Student: The target is an HTH asnC-type domain-containing protein: MPKSSRKQIDADEKKILWELQKNSKESIDKIAKKCSFSRQKVWRIIKRLEDNKTIWGYHAVVDNEKINIKSYVMLLKRTNEPIGANIDKIIKDSLAEIGKQVGVNVQVNSYLHGIYDWMFCFTAEDIRQAKKFSEVLTREFSKYIAEIHILEEIFPLKKCESINPNLDKLKEYF

The starting design is a 64-residue minibinder: GLTLDDFDDEWDATLMYALLSYFEDELQDPFVESRGGGEWTEDDYKELDEIIQAEASAAMRALQ

Here is the predicted structure of the unmutated complex.
């Protein structure tokens, strides 16, 4: 009998996903060596994971300070106003498009459960642009937004499995 | 070709996965040798995948 099972299939996929999450530019040959798979098996599994949308995409992890942008987190609380009929407008109007109009780049857009109901992680030139973004959102969605909180990222220690190469500078903030 | 998502029965999907893995291990070296070595292109992976899918599918049918 083949030694593969559903549990083994899941384990094989996770090994490959871990390597891609650590370095998405890593070659199939290197992934195969690290996972002890054939190159063909790695290629097939990656193609399957892309085709079934388990993998959404690939990206570089960037030091924003070197390109003169800053990172912000926006946390929102909803009013009691029902969103139901307007959910298509919210999705179709694209918060990223509003961000582009203001000059910000939305990198995370998450519907939350807990103290806050929505979160955006975005980059902007400075706090003035970040506040403009919140002002446009408030104007467009005033019935649905009870609170907006903007947080400025002071120092990114780790993001997307990449450790800040200048981690020693963290000490300067304490 | 056939993918794991094409099988409703979990046992059939598991067997197909094992057959694909088996033929990937068996046919990779002969395929590389026949093409003279070197770096693989996307087309090389696709060509070998088609051969492996055909072999695994035939083996799956024979086990019925």
């Amino acid at each position: 009998m083949p030694k593969s099972s559903r549990k083994q299939i899941d384990a094989d996929e996770k090994k490959i996903l871990w390597e891609l999450q650590k370095n998405s530019k890593e070659s199939i040959d290197k992934i195969a060596k690290k996972c002890s798979f054939s190159r063909q098996k790695v290629w097939r599994i990656i193609k399957r994971l892309e085709d079934n949308k388990t993998i959404w995409g690939y990206h570089a992890v960037v030091d924003n300070e070197k390109i003169n942008i800053k990172s912000y987190v926006m946390l929102l609380k909803r009013t009691n106003e029902p969103i139901g009929a307007n959910i298509d407008k919210i999705i179709k109007d694209s918060l990223a498009e509003i961000g582009k109009q203001v000059g910000v780049n939305v990198q995370v857009n998450s519907y939350l459960h807990g103290i806050y109901d929505w979160m955006f992680c975005f980059t902007a030139e400075d706090i003035r642009q970040a506040k403009k973004f919140s002002e446009v959102l408030t104007r467009e969605f005033s019935k649905y937004i009870a609170e907006i909180h903007i947080l400025e990222e002071i120092f990114p220690l780790k993001k997307c499995e990449s450790i800040n190469p200048n981690l020693d500078k963290l000490k300067e903030y304490f | 070709g056939l993918t794991l998502d094409d099988f409703d029965d979990e046992w059939d999907a598991t067997l197909m996965y094992a057959l694909l893995s088996y033929f990937e291990d068996e046919l990779q070296d002969p395929f590389v040798e026949s093409r003279g070595g070197g770096e693989w292109t996307e087309d090389d992976y696709k060509e070998l995948d088609e051969i492996i899918q055909a072999e695994a599918s035939a083996a799956m049918r024979a086990l019925q």

Where does it sit?

Tutor: On a mostly helical, positively charged surface. The binder's first helix runs from target Ser4 and Ile9 to Arg39, Gln40, Lys41 and Arg44, while its second covers target Gln40 and Trp43. Every structure and binding outcome here is computed, not measured.

Student: Binder Val32, in the first helix, only grazes target Arg39. Is Val32→Asp tighter or looser than the start?

Tutor: Much looser, by prediction. No reliable pose emerges, so contacts cannot explain why an acid fares badly beside an arginine. The start remains the working design.

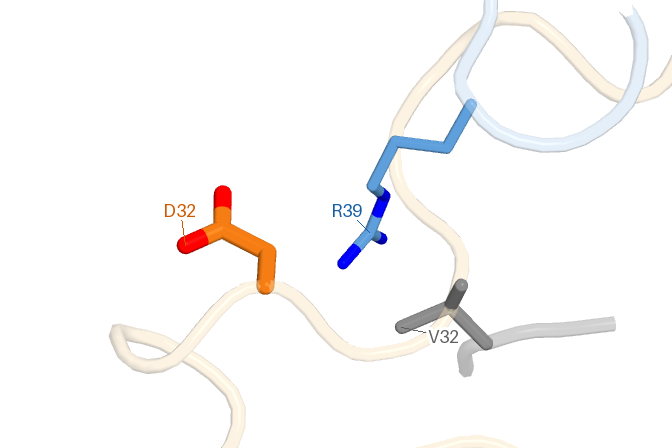
Val32→Asp overlaid on the earlier pose near target Arg39, with the old side chain gray, the new orange and target residues blue. The close-ups each come from a single predicted structure, whose polar contacts are dashed; the text counts only contacts that most of the models share.

Student: Gln28, on that helix, hydrogen-bonds to the backbone of target Arg39 and Gln40. Does Gln28→Asn weaken binding?

Tutor: Yes, predicted binding is far weaker, with no dependable placement. Asparagine keeps the amide but is one carbon shorter, so it may not reach that backbone.

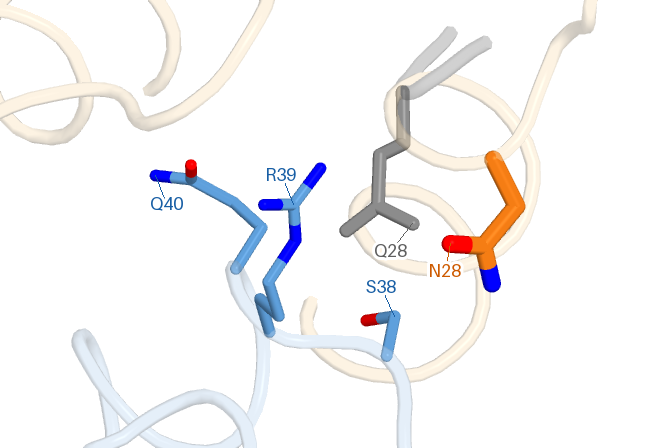
Gln28→Asn overlaid near target Ser38, Arg39 and Gln40.

Student: First-helix Tyr17 lies against target Ser4, Ile9 and Lys41 and hydrogen-bonds to Asp12. Would Tyr17→Arg bind more weakly or more strongly?

Tutor: More weakly, the model suggests. The pose is uncertain, but another positive charge probably suits this basic surface poorly.

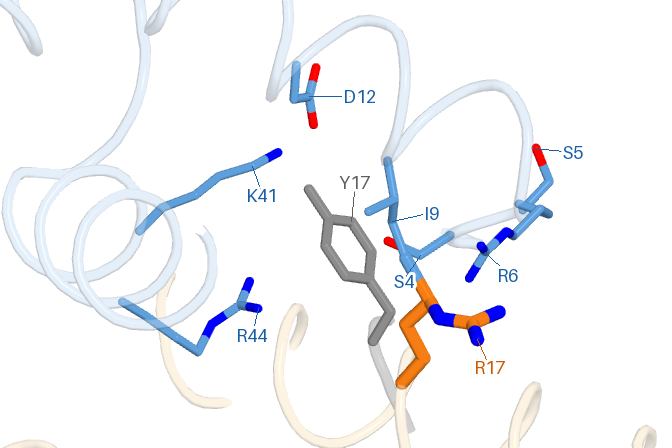
Tyr17→Arg with target Ile9, Asp12, Lys41 and Arg44.

Student: Leu48, in the second helix, rests against target Gln40. How would you classify Leu48→Asn?

Tutor: As strongly affinity-reducing in the prediction. Its contacts are unresolved; a smaller, polar side chain may give up leucine's snug packing.

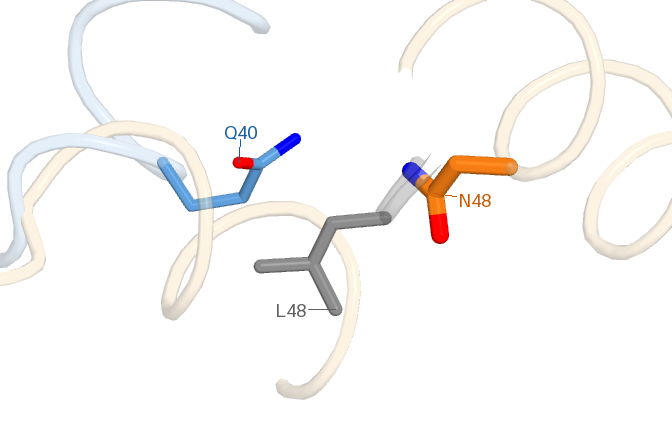
Leu48→Asn overlaid near target Gln40.

Student: First-helix Glu24 touches target Gln40 and Lys41 and forms a salt bridge with Arg44. Does Glu24→Tyr preserve binding?

Tutor: No, computed binding falls sharply, leaving no trustworthy pose. A neutral ring cannot form the salt bridge, which may explain the loss.

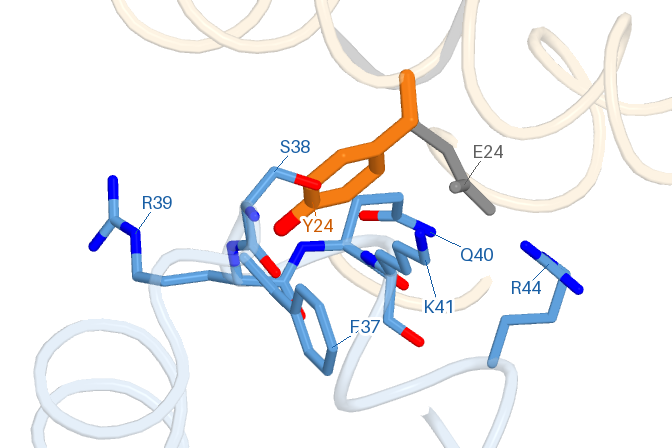
Glu24→Tyr overlaid near target Gln40, Lys41 and Arg44.

Student: Its neighbour Asp25 just brushes target Ser38. Is Asp25→His an improvement?

Tutor: No, a large predicted regression, without a settled pose. So faint a contact hardly explains that, though losing negative charge near a basic surface could matter.

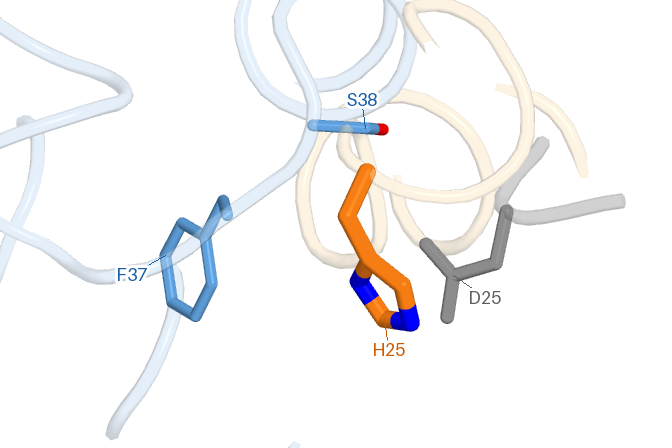
Asp25→His overlaid near target Phe37 and Ser38.

Student: Second-helix Asp49 sits against target Trp43. Is Asp49→Gln tighter or looser than the working design?

Tutor: Far looser in the model, which cannot place it reliably. Aspartate's short reach, its charge or both may be needed.

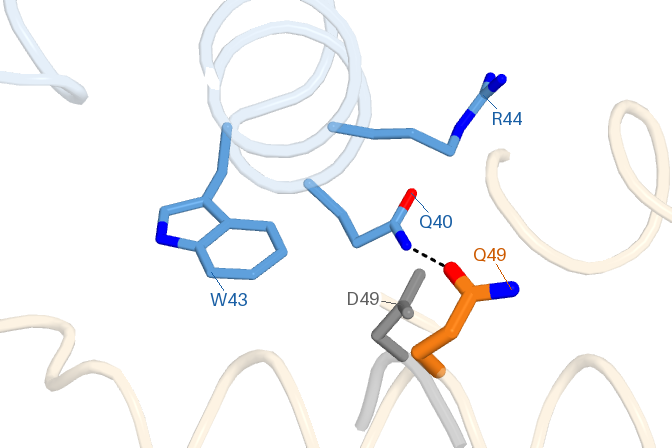
Asp49→Gln with target Gln40, Trp43 and Arg44.

Student: Tyr45, on the same helix, contacts target Ile28, Arg39, Gln40 and Trp43, with a backbone hydrogen bond to Gln40. Does Tyr45→Trp make a weaker binder?

Tutor: Yes, it is predicted to be much weaker, with no clear docking. Tryptophan is still aromatic, but its larger ring may not fit among those residues.

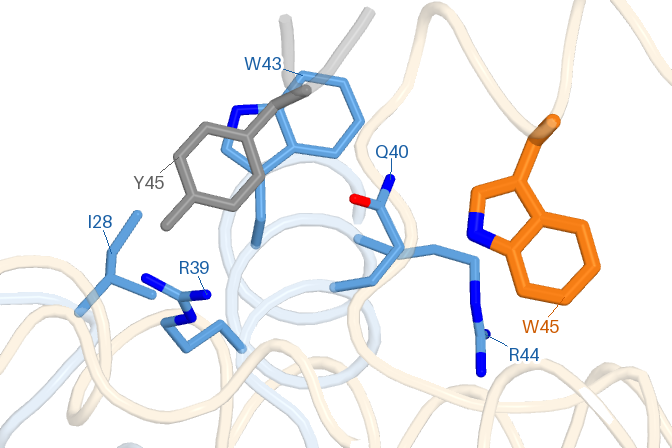
Tyr45→Trp overlaid near target Ile28, Arg39, Gln40 and Trp43.

Student: Trp40, in the binder's connecting loop, leans on target Arg39. Would Trp40→Tyr be weaker or stronger?

Tutor: Much weaker is the expectation. The new contacts are uncertain, but tryptophan's broad face plausibly supports arginine's flat, charged end better than a single ring does.

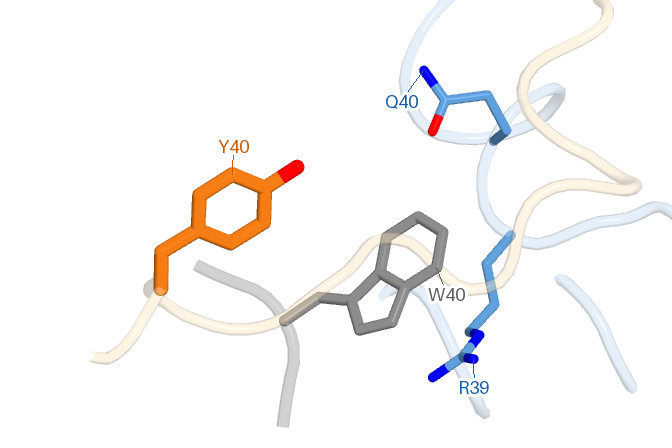
Trp40→Tyr overlaid near target Arg39 and Gln40.

Student: Tyr45→Gly removes the ring nestled among target Ile28, Arg39, Gln40 and Trp43. Is that enhancing, reducing or neutral?

Tutor: It greatly reduces predicted affinity, and no convincing complex appears. Glycine probably leaves a gap and may loosen the helix. With tryptophan also disfavored, tyrosine's particular shape seems important.

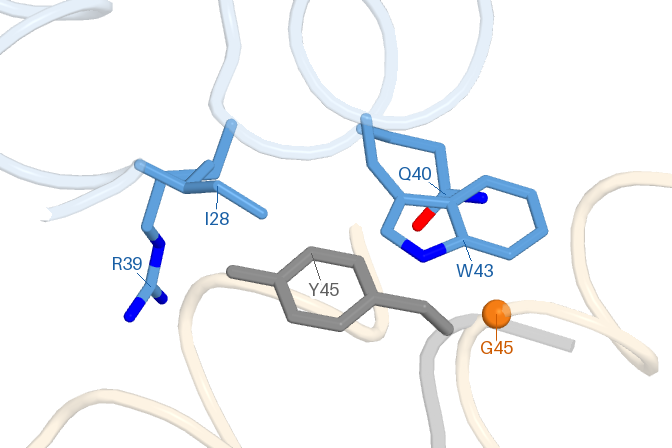
Tyr45→Gly overlaid near target Ile28, Arg39, Gln40 and Trp43.

Student: Is binding preserved with Glu24→Met, which replaces the partner of target Arg44?

Tutor: No, modelled binding drops steeply and the placement is unsure. Flexible methionine and bulky tyrosine both fail here, pointing to the missing charge as the likely cause.

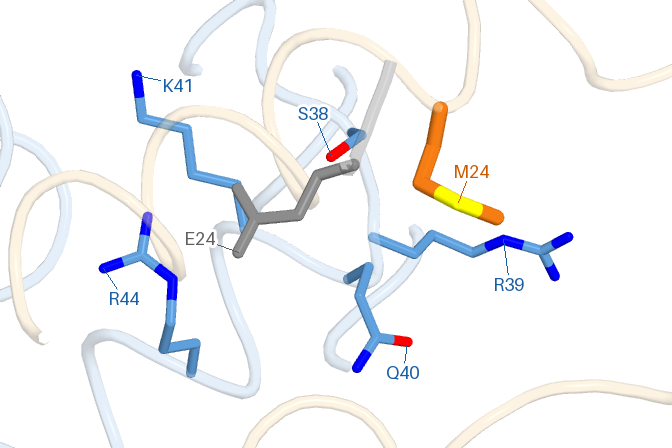
Glu24→Met overlaid near target Gln40, Lys41 and Arg44.

Student: Does Asp49→Tyr improve on the aspartate that touches target Trp43?

Tutor: No, the prediction is far worse, with no credible pose to show ring stacking. Like glutamine, tyrosine is larger and uncharged, so size and charge remain entangled as explanations.

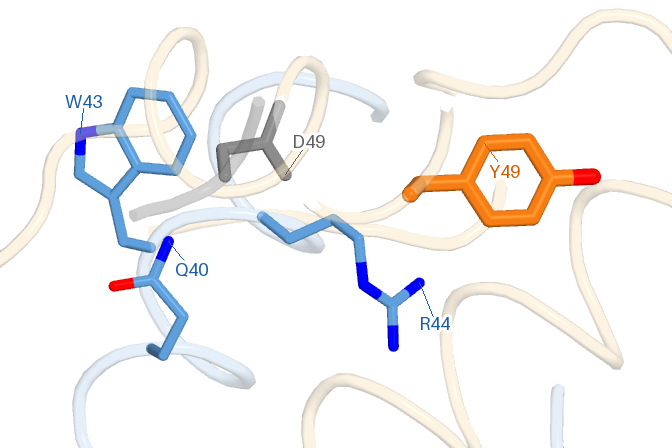
Asp49→Tyr overlaid near target Gln40, Trp43 and Arg44.

Student: Leu48→Gly takes away a side chain lying against target Gln40. Tighter or looser?

Tutor: Much looser, as computed, and without a firm pose. Both glycine and asparagine sacrifice hydrophobic bulk and favor helices less than leucine, so packing or helix stability may suffer.

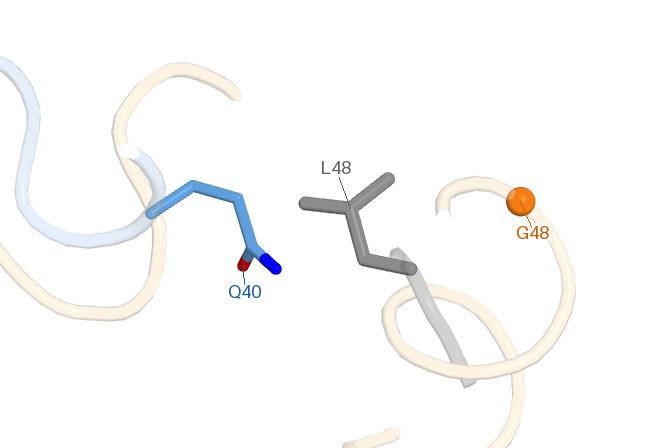
Leu48→Gly overlaid near target Gln40.

Student: Tyr17→Asp replaces the ring that meets target Ser4, Ile9, Asp12 and Lys41. Does it weaken binding?

Tutor: No, predicted binding is about unchanged. Asp17 keeps the contact with target Ile9 and gains a salt bridge to Arg44, perhaps offsetting the lost contacts. Arginine here could offer no such compensation. The working design keeps Tyr17.

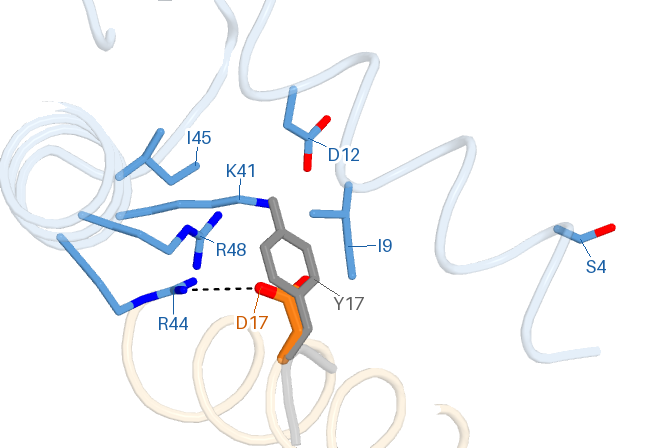
Tyr17→Asp with target Ile9, Asp12, Lys41 and Arg44.

Student: First-helix Ala18 makes only glancing contact with target Ser4. Would Ala18→Ser bind more weakly or more strongly?

Tutor: More strongly, by prediction, and it becomes the working design. Ser18 nestles against target Lys3 and hydrogen-bonds to both the backbone and side chain of Ser4. Its small hydroxyl probably helps anchor the target's N-terminal loop.

Contacts shift elsewhere too. Binder Thr14 trades target Ser5 for Ile9, binder Gly38 gains a backbone hydrogen bond to target Arg39, and binder Gln28 loses its bond to the backbone of target Gln40.

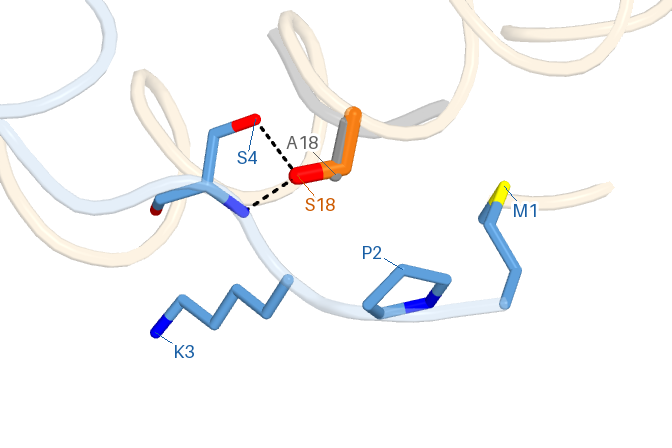
Ala18→Ser with target Met1, Pro2, Lys3 and Ser4.

Student: With Ser18 in place, binder Val32 still scarcely meets target Arg39. How would you classify Val32→Asp on this design?

Tutor: As affinity-enhancing in the model, so it is carried forward. Asp32 forms a salt bridge with target Arg39, the likely source of the gain. The same substitution does very badly beside Ala18, so its value depends on the background. Perhaps Ser18 steadies the binder enough for the charges to pair, though the contacts do not establish that.

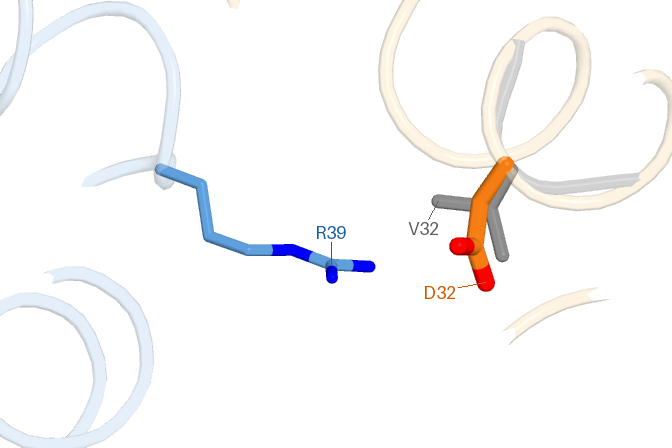
Val32→Asp with target Arg39.

Student: Second-helix Lys46 lies against target Trp43. Is binding preserved with Lys46→Val?

Tutor: Yes, predicted binding is essentially preserved. Val46 also touches target Trp43, suggesting that this contact needs some hydrocarbon surface more than a positive charge. The working design keeps Lys46.

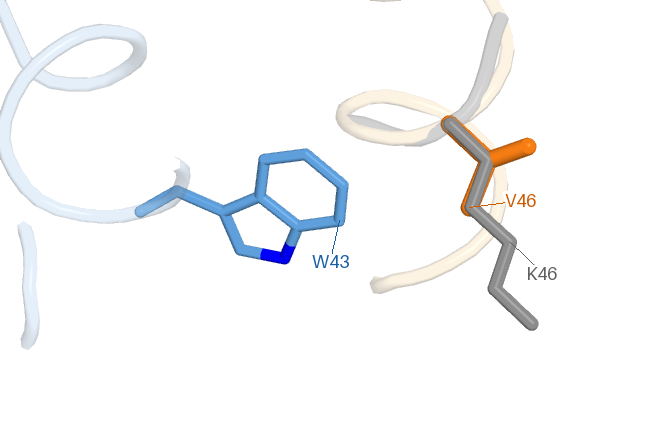
Lys46→Val with target Trp43.

Student: Which design is best overall?

Tutor: Ala18→Ser/Val32→Asp, which has a confidently modelled interface and is predicted to bind far better than the start: GLTLDDFDDEWDATLMYSLLSYFEDELQDPFDESRGGGEWTEDDYKELDEIIQAEASAAMRALQ

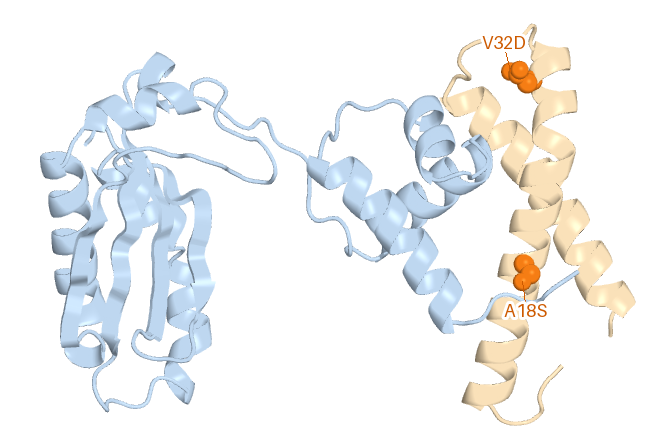
The final complex, with the target pale blue, the binder pale orange and the Ala18→Ser/Val32→Asp side chains as orange spheres.

Student: What does this target want from a binder?

Tutor: The predictions favor acids facing its arginines: binder Glu24 at target Arg44 and, alongside Ser18, binder Asp32 at target Arg39. They also favor hydrogen bonds of suitable reach, from a small Ser18 to target Ser4 and from a longer Gln28 to the backbone of target Arg39. For packing around target Arg39, Gln40 and Trp43, they prefer the binder's broad Trp40, aromatic Tyr45 and hydrophobic Leu48.

There is some latitude at binder position 17, which accepts tyrosine or aspartate, and at 46, which accepts lysine or valine. The predictions argue against arginine at 17, giving up the acids at 24, 25 or 49, shortening Gln28 or Leu48, and resizing the rings at 40 or 45.